The target is a Nudix hydrolase domain-containing protein from Rhizobium, a member of a family that typically cleaves nucleoside diphosphate compounds. The sequence may cover one domain of it.

Target sequence: MKDRAVCIEKSMATAQIRVAIQAIGQSHQPLVSSGITPRAGVCILLVGAHDPEIVMIERAANLRVHAGQWGLPGGRVEPGESDLQAALRELQEELGIRLLENSVIGRLDPFLTRSGFLISPFVCQSTNDQPLVPNPAEVTAVFTVRLSELLEPDRFEHFELIETRRISIKMRVNGGYVFAPTAAMLYQFREILLGRLTSVSHYEQPMFAWS

The site centres on a strand running from Thr140 to Arg146, edged by acidic residues (Glu53, Glu58, Glu149) and by greasy or aromatic ones (Val47, Leu132, Pro134, Trp70, Phe143). Asn174 lies in a nearby loop. The binder is a nanobody, which reaches this surface mainly through its second and third binding loops, CDR2 and CDR3.

Starting binder sequence: EVQLQASGGGLVQAGGSLRLSCAASGRTSGLKAMAWFRQAPGKEREFVTAIGLSRILLSYTDSVKGRFTISRDNAKNTVYLEMNSLKPEDTAVYYCATGEKIVSYSGREESDYDYWGQGTQVTVSS

Modelled complex:
Amino acid sequence: MKDRAVCIEKSMATAQIRVAIQAIGQSHQPLVSSGITPRAGVCILLVGAHDPEIVMIERAANLRVHAGQWGLPGGRVEPGESDLQAALRELQEELGIRLLENSVIGRLDPFLTRSGFLISPFVCQSTNDQPLVPNPAEVTAVFTVRLSELLEPDRFEHFELIETRRISIKMRVNGGYVFAPTAAMLYQFREILLGRLTSVSHYEQPMFAWS
Amino acid sequence: EVQLQASGGGLVQAGGSLRLSCAASGRTSGLKAMAWFRQAPGKEREFVTAIGLSRILLSYTDSVKGRFTISRDNAKNTVYLEMNSLKPEDTAVYYCATGEKIVSYSGREESDYDYWGQGTQVTVSS
Repeated sequence: MKDRAVCIEKSMATAQIRVAIQAIGQSHQPLVSSGITPRAGVCILLVGAHDPEIVMIERAANLRVHAGQWGLPGGRVEPGESDLQAALRELQEELGIRLLENSVIGRLDPFLTRSGFLISPFVCQSTNDQPLVPNPAEVTAVFTVRLSELLEPDRFEHFELIETRRISIKMRVNGGYVFAPTAAMLYQFREILLGRLTSVSHYEQPMFAWS
Repeated sequence: EVQLQASGGGLVQAGGSLRLSCAASGRTSGLKAMAWFRQAPGKEREFVTAIGLSRILLSYTDSVKGRFTISRDNAKNTVYLEMNSLKPEDTAVYYCATGEKIVSYSGREESDYDYWGQGTQVTVSS
């Protein structure tokens, strides 16, 4: 019985991840109801059944000289689209991955960006037999963070922004950091895997990460 | 120790194609990524592309994206560089490299790689 709850393991199978998200529960509806708020959908894309890899991209329009310009696959919601449809459409456009809506494991809290976008993150599972085919018009690089790495005690760092004195969060990667909003969304995912429902809406974005 | 053998270079006219190969031998089980770098006459060696071996990584320098494609054949411990729409600016000695370190976020730094091949000449004539 106790082994069926969310467990802290170096390597988690996809089924354990699904159970962890369900155990925390999605007991409420989206909090934002304004029809004028621009929306985006992004994917926490898991690849592999054992210790899955979370896919990160560097977009062609990003500043490549600065560490931390990495993000999750995804983009703006278009008229007539749901947040999930946008996330899955952008996943195919950026990386050539085709997923149906029923392959979504769960969703995390939306994140309101400094620029006024409401980002909905979706946890999605892909199989090892669907290769990544980055679109060179949109994506310059692809790398990953393993789930076991996400769970490391010192992977995330809180820090105070000098400009606002507000708290932000960053995630260590090789050669630099990923910042909010991406780091905040991944931090909430980490917390869910550890059995905690943690709000991340209060984390500030540094000015160079406003997009 | 790891040995790399690069091959497939040659002379080609602008707009043409070449396929480079880099075969790894020796103690290959700990290798994390393989990359291609190039050095044109009178220039510093520069990053071209990288591919992950133990985890997902794909990276291209801007001047080659959409024209060059890196791929791997795990059964042969070999990576390939398909070079299409070649330009005279692509003329260089191409070096493959590999390493056991966790690479920088995109695998672009020479310091990410411990083992280097001899290089193969690519010449693109106008």

Every structure here is a computed model, and the verdicts on binding are drawn from those models, not from experiments. Residues are numbered sequentially along each chain. The starting design is the first incumbent; a variant replaces it only if it is predicted to do better.

### R55A

Problem: Arg55 sits in CDR2 of the binder. The mutation R55A cuts its long, charged side chain down to a methyl group. How does the complex respond?

Solution: The variant is predicted to destabilize the complex strongly, so the incumbent stays. Arg55 forms a salt bridge with target Glu149, hydrogen-bonds through its side chain to the backbone of Thr144, and lies against Arg146 despite the like charge. The model offers no trustworthy placement for Ala55. Probably the loss of a positive charge facing Glu149 matters most.

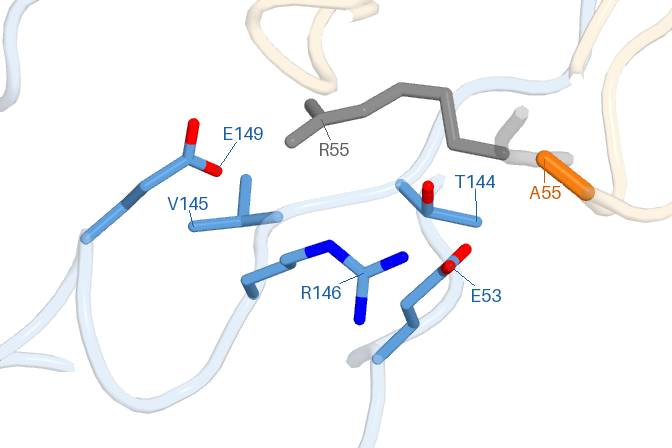
Close-up of R55A, with the old side chain in gray, the new one in orange and target residues, including Thr144, Arg146 and Glu149, in blue. The close-ups each come from a single predicted structure, whose polar contacts are dashed; the text goes by what most predictions agree on, which may be fewer bonds.

### L58V

Problem: Leu58, also in CDR2, rests on target Pro134 while its backbone pairs with the backbone of Val142. L58V keeps the side chain greasy but shortens it. Is that a safe trade?

Solution: No: the variant is predicted to destabilize the complex by a wide margin, and the incumbent is retained. With no reliable pose for Val58, the lost contacts can't be itemized. The smaller side chain may fill the space by Pro134 less well, though that alone hardly explains so large a drop.

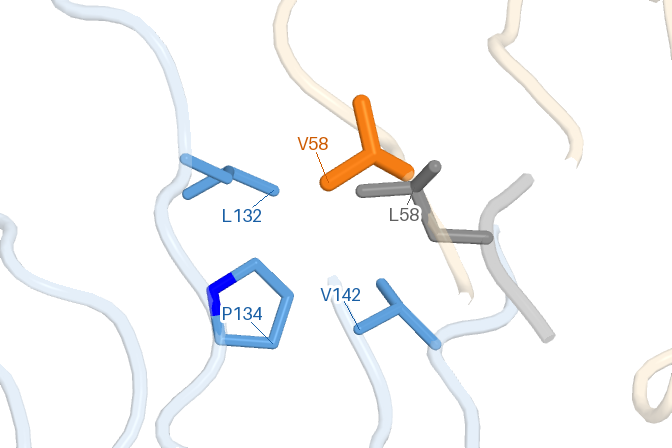
Close-up of L58V beside target residues Leu132, Pro134 and Val142.

### L57I

Problem: Next door, Leu57 packs against target Phe143. L57I swaps one greasy side chain for another of equal size but different branching. Does shape matter here?

Solution: It seems to. This variant is predicted to destabilize the complex severely, and the incumbent is unchanged. Leu57 has just the one contact, with Phe143, and Ile57 has no dependable modelled position. Size and greasiness are matched, so the branching nearer the backbone is a possible culprit, but the contacts don't settle it.

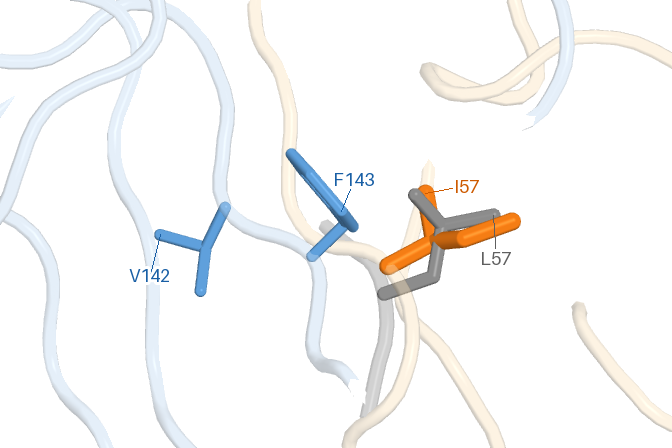
Close-up of L57I, with target residues Val142 and Phe143.

### S104E and Y105N

Problem: Two neighbours in CDR3 change together. Ser104 hardly reaches target Asn174; Tyr105 packs on Trp70 and pairs backbone to backbone with Asn174. S104E adds a negative charge, and Y105N trades an aromatic ring for a small polar group. What is the combined effect?

Solution: The pair is predicted to stabilize the complex, and it becomes the incumbent. Glu104 forms a salt bridge with target Arg155 and packs on Asn174, although it also sits near the like-charged Glu149. The Asn105 side chain hydrogen-bonds to the backbone of Asn174. Ser59 gains packing on Ala141, while Ser54 loses its backbone hydrogen bond to Arg146. The new charge pairing likely helps, but the two mutations can't be credited separately.

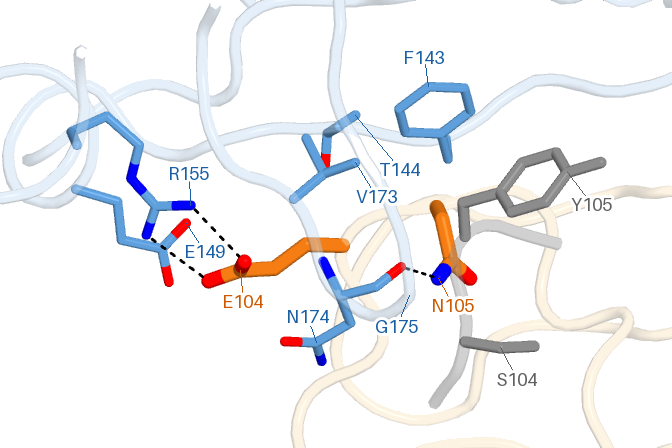
Close-up of S104E and Y105N, with target residues including Glu149, Arg155 and Asn174.

### R55Y and R108H

Problem: In the new incumbent, Arg55 still bridges to Glu149, and Arg108 in CDR3 bridges to Glu58. R55Y and R108H replace both arginines with ring-bearing side chains. Can rings stand in for charge?

Solution: Apparently not, since the variant is predicted to destabilize the complex sharply. The incumbent holds. Neither new residue has a confident position. Tyrosine carries no positive charge and histidine is only weakly basic, so both acidic partners probably lose out. The shares of blame are unknown, though R55A alone already shows position 55 to be sensitive.

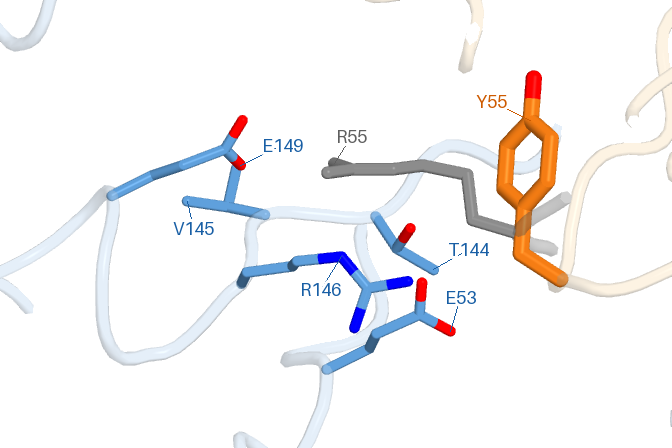
Close-up of R55Y, with target residues including Glu53, Thr144 and Glu149.

### E104Y

Problem: Glu104 now pairs with target Arg155 and packs on Asn174. E104Y offers a larger, neutral aromatic side chain instead. Does bulk make up for charge?

Solution: The variant is predicted to destabilize the complex to a large degree, leaving the incumbent in place. No pose for Tyr104 can be relied on. Tyrosine can't form a salt bridge with Arg155, which is a likely reason for the loss.

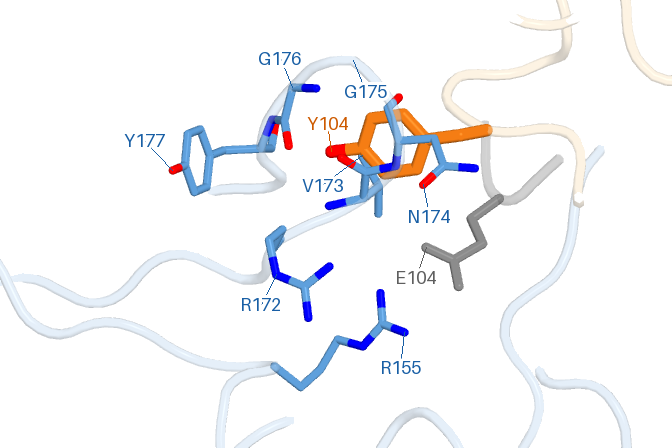
Close-up of E104Y, laid onto the earlier design's pose, near target residues Arg155, Val173 and Asn174.

### I102T and N105L

Problem: Both mutations fall in CDR3. The backbone of Ile102 hydrogen-bonds to target Asn174, and the side chain of Asn105 bonds to that residue's backbone. I102T brings in a smaller, polar residue; N105L, a greasy one. What follows?

Solution: A strong destabilization is predicted, and the incumbent survives. Neither residue can be placed with confidence. Leucine's side chain can't make the hydrogen bond that Asn105 makes, which may contribute, but the two effects can't be separated.

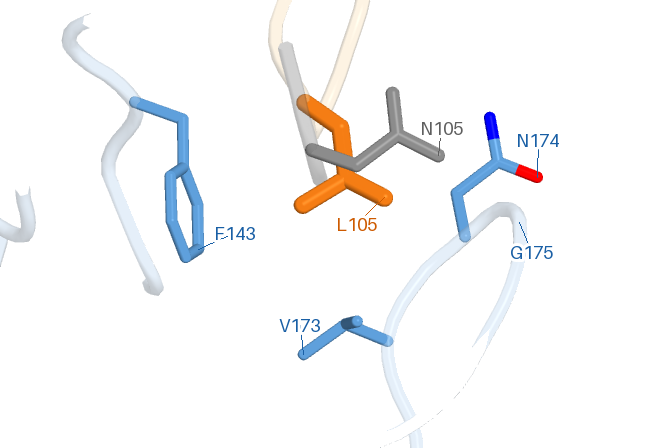
Close-up of N105L, with target residues Phe143, Val173, Asn174 and Gly175.

### I102T and E104S

Problem: I102T appears again, now with E104S, which returns position 104 to its original serine. Asn105 stays. How does this combination fare?

Solution: Badly: it is predicted to destabilize the complex by a large amount, and the incumbent goes on. The modelled interface is too uncertain to read. Serine lacks the charge to pair with Arg155, a plausible part of the cost. Still, I102T is present in both failing pairs and is never tested alone, so its own share remains open.

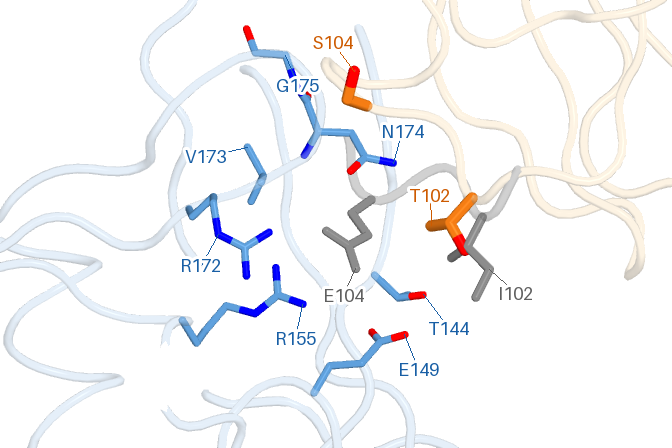
Close-up of I102T and E104S, laid onto the earlier design's pose, near target residues including Arg155 and Asn174.

### I56V

Problem: Ile56 in CDR2 nestles among target residues Val47, Glu53, Leu132 and Thr144, and its backbone bonds to Glu53. I56V removes a single carbon. Is so small a trim noticeable?

Solution: Yes. The variant is predicted to destabilize the complex, plainly but not drastically, and the incumbent remains. Val56 keeps the backbone hydrogen bond and its packing on Leu132 and Thr144, yet no longer packs on Val47 or Glu53. The shorter side chain probably fills the pocket less fully.

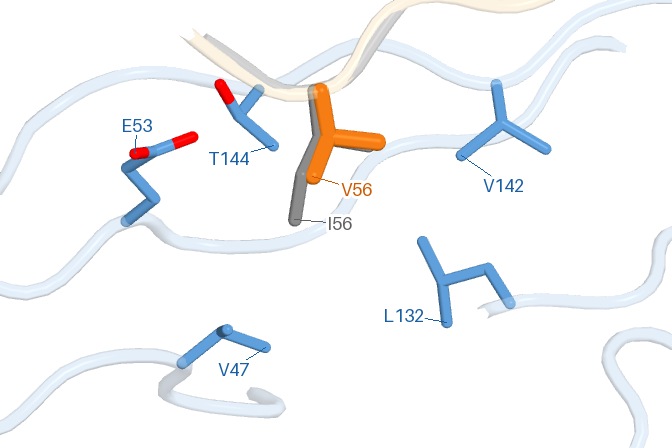
Close-up of I56V among target residues Val47, Glu53, Leu132 and Thr144.

### L58M

Problem: Leu58 comes up once more. L58M keeps a greasy side chain of similar size, but makes it unbranched and more flexible. Will Pro134 accept it?

Solution: The prediction is again a strong destabilization, so the incumbent keeps its leucine. Met58 gets no reliable placement. Shape or flexibility could be to blame, as greasiness is preserved, but the contacts offer no direct explanation.

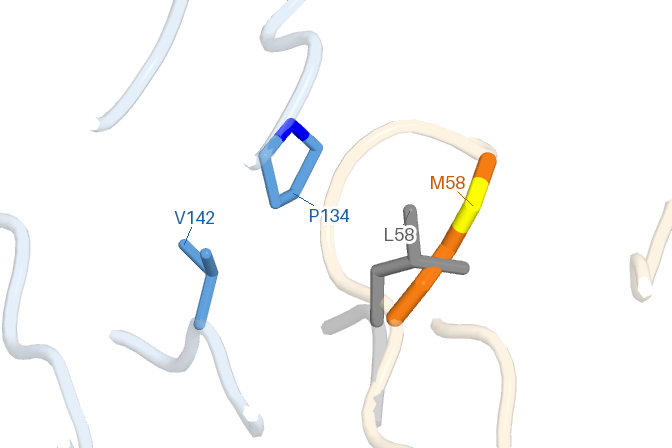
Close-up of L58M, laid onto the earlier design's pose, with target residues Pro134 and Val142.

### S106Y

Problem: Ser106 in CDR3 packs lightly on target Trp70. S106Y puts a large aromatic side chain there. Does more contact mean a better complex?

Solution: Not here: the variant is predicted to destabilize the complex, and the incumbent stands. Tyr106 does pack on Glu58, Trp70 and Ala141. Elsewhere, Arg55 gains a hydrogen bond to Thr144 and Val103 a backbone one to Asn174. But Glu104 loses its salt bridge with Arg155, and Ser59 leaves Ala141. The added bulk may shift CDR3 enough to cost that charge pairing.

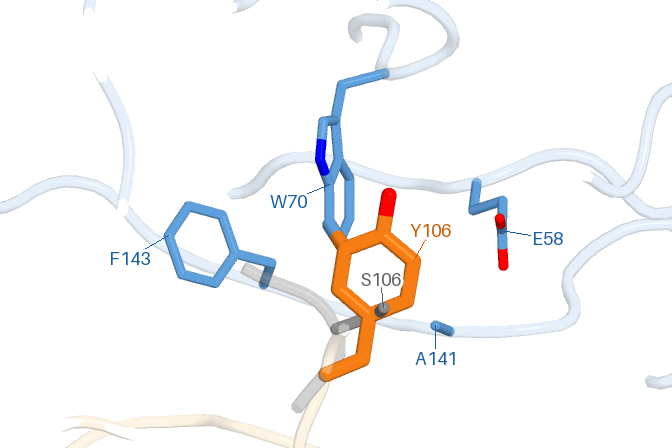
Close-up of S106Y, with target residues Glu58, Trp70, Ala141 and Phe143.

### L57F

Problem: In the current incumbent, Leu57 only grazes target Val142 and Phe143. L57F provides an aromatic ring next to Phe143. Is this an improvement?

Solution: The variant is predicted to destabilize the complex, though less severely than L57I, and it is not adopted. Phe57 merely grazes the same two residues. Arg55 gains a salt bridge with Glu53 and a hydrogen bond to Thr144, and Asn105 packs on Phe143, while Ser59 loses Ala141. On balance, these contacts don't explain the result.

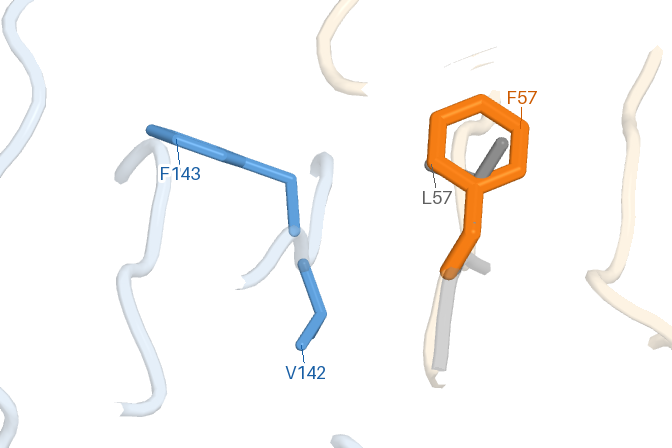
Close-up of L57F, with target residues Val142 and Phe143.

### S54D

Problem: Ser54 in CDR2 lies close to target Arg146 with little real contact. S54D adds a negative charge. What does the arginine make of it?

Solution: The variant is predicted to stabilize the complex and becomes the incumbent. Asp54 forms a salt bridge with Arg146, and its backbone hydrogen-bonds to the same residue. Arg55 packs on Arg146 as well. Opposite charges meeting is the likely reason.

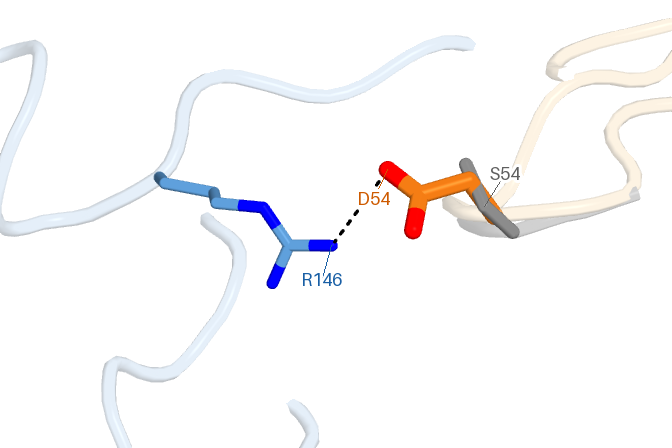
Close-up of S54D beside target residue Arg146.

### L57Y

Problem: With Asp54 in place, position 57 is still leucine. L57Y brings a ring like phenylalanine's, plus a polar hydroxyl group. Does it behave as L57F did?

Solution: It does not. This mutation is predicted to stabilize the complex, and the variant is the new incumbent. Tyr57 packs on Phe143. Asn105 also packs on Phe143 and Val173 and hydrogen-bonds through its side chain to the backbone of Gly175; Ser59 loses Ala141. Tyrosine's extra polarity may help, but L57F was judged without Asp54, so the comparison isn't exact.

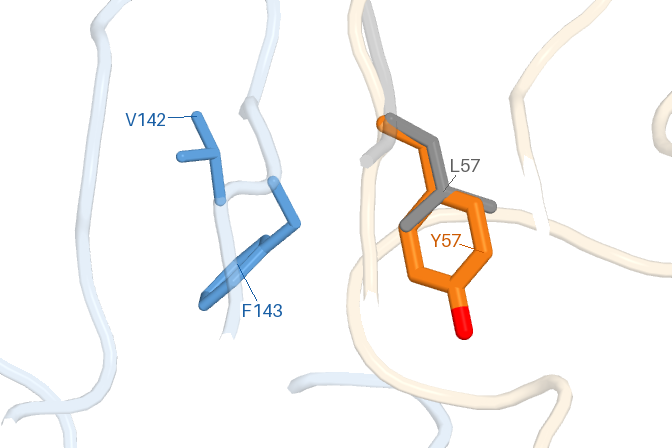
Close-up of L57Y, with target residues Val142 and Phe143.

### E104L

Problem: Glu104 now bridges to Arg155, packs on Val173 and Asn174, and hydrogen-bonds to the backbone of Asn174. It also remains near Glu149. E104L removes the charge, and with it that repulsion. Is the exchange worthwhile?

Solution: A strong destabilization is predicted, and the incumbent is kept. Leu104 retains only its packing on Asn174. Asn105 loses its hydrogen bond to, and packing on, Gly175, while Lys65 moves from Thr140 to Pro136. Easing the repulsion evidently doesn't offset losing the Arg155 pairing, if charge is indeed the main factor.

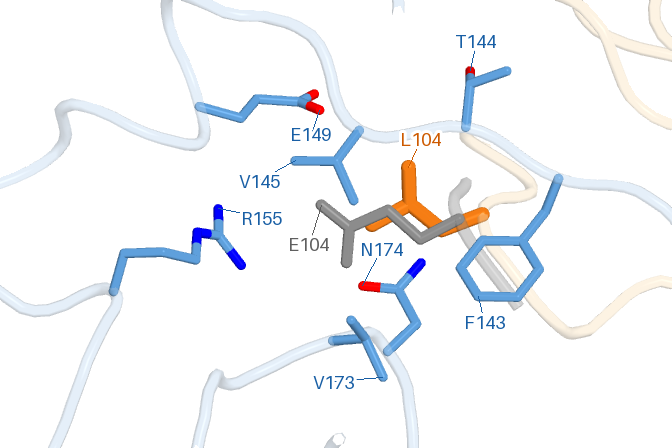
Close-up of E104L, with target residues including Glu149, Arg155, Val173 and Asn174.

### The design that emerges

The best design overall is the incumbent carrying S54D, L57Y, S104E and Y105N. It is predicted to stabilize the complex far more than the starting binder does.

Final binder sequence: EVQLQASGGGLVQAGGSLRLSCAASGRTSGLKAMAWFRQAPGKEREFVTAIGLDRIYLSYTDSVKGRFTISRDNAKNTVYLEMNSLKPEDTAVYYCATGEKIVENSGREESDYDYWGQGTQVTVSS

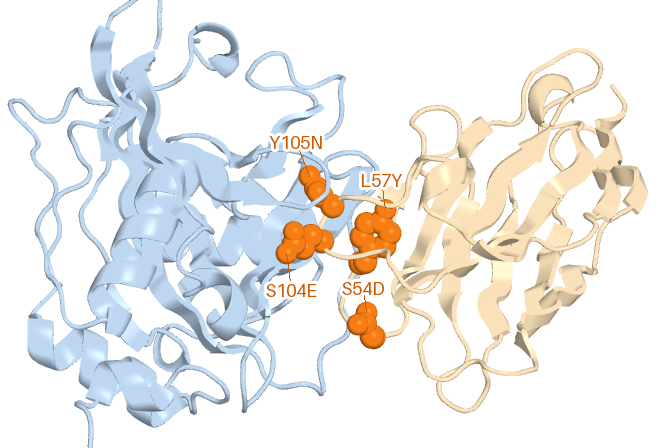
The whole final complex, target in pale blue and binder in pale orange, with the side chains that differ from the start as orange spheres.

### What this target wants from a binder

The predictions favor matching charge with charge. Position 55 wants arginine, facing Glu149; position 54 wants an acid, facing Arg146; and position 104 wants glutamate, facing Arg155, since tyrosine and leucine both fare far worse there. Arg108, facing Glu58, looks worth keeping, though it was changed only alongside Arg55.

The greasy part of CDR2 calls for exact shapes: isoleucine at 56 and leucine at 58, where even close relatives do worse. Position 57, by Phe143, favors tyrosine over leucine; isoleucine and phenylalanine both lose ground in the backgrounds tried.

In CDR3, asparagine at 105 suits the backbone around Asn174 and Gly175, but it was only ever changed together with a neighbour, as was Ile102. Position 106 is better left small. Above all, the predictions advise against giving up a charged pairing for bulk or greasiness, and against assuming that more contacts make a better complex.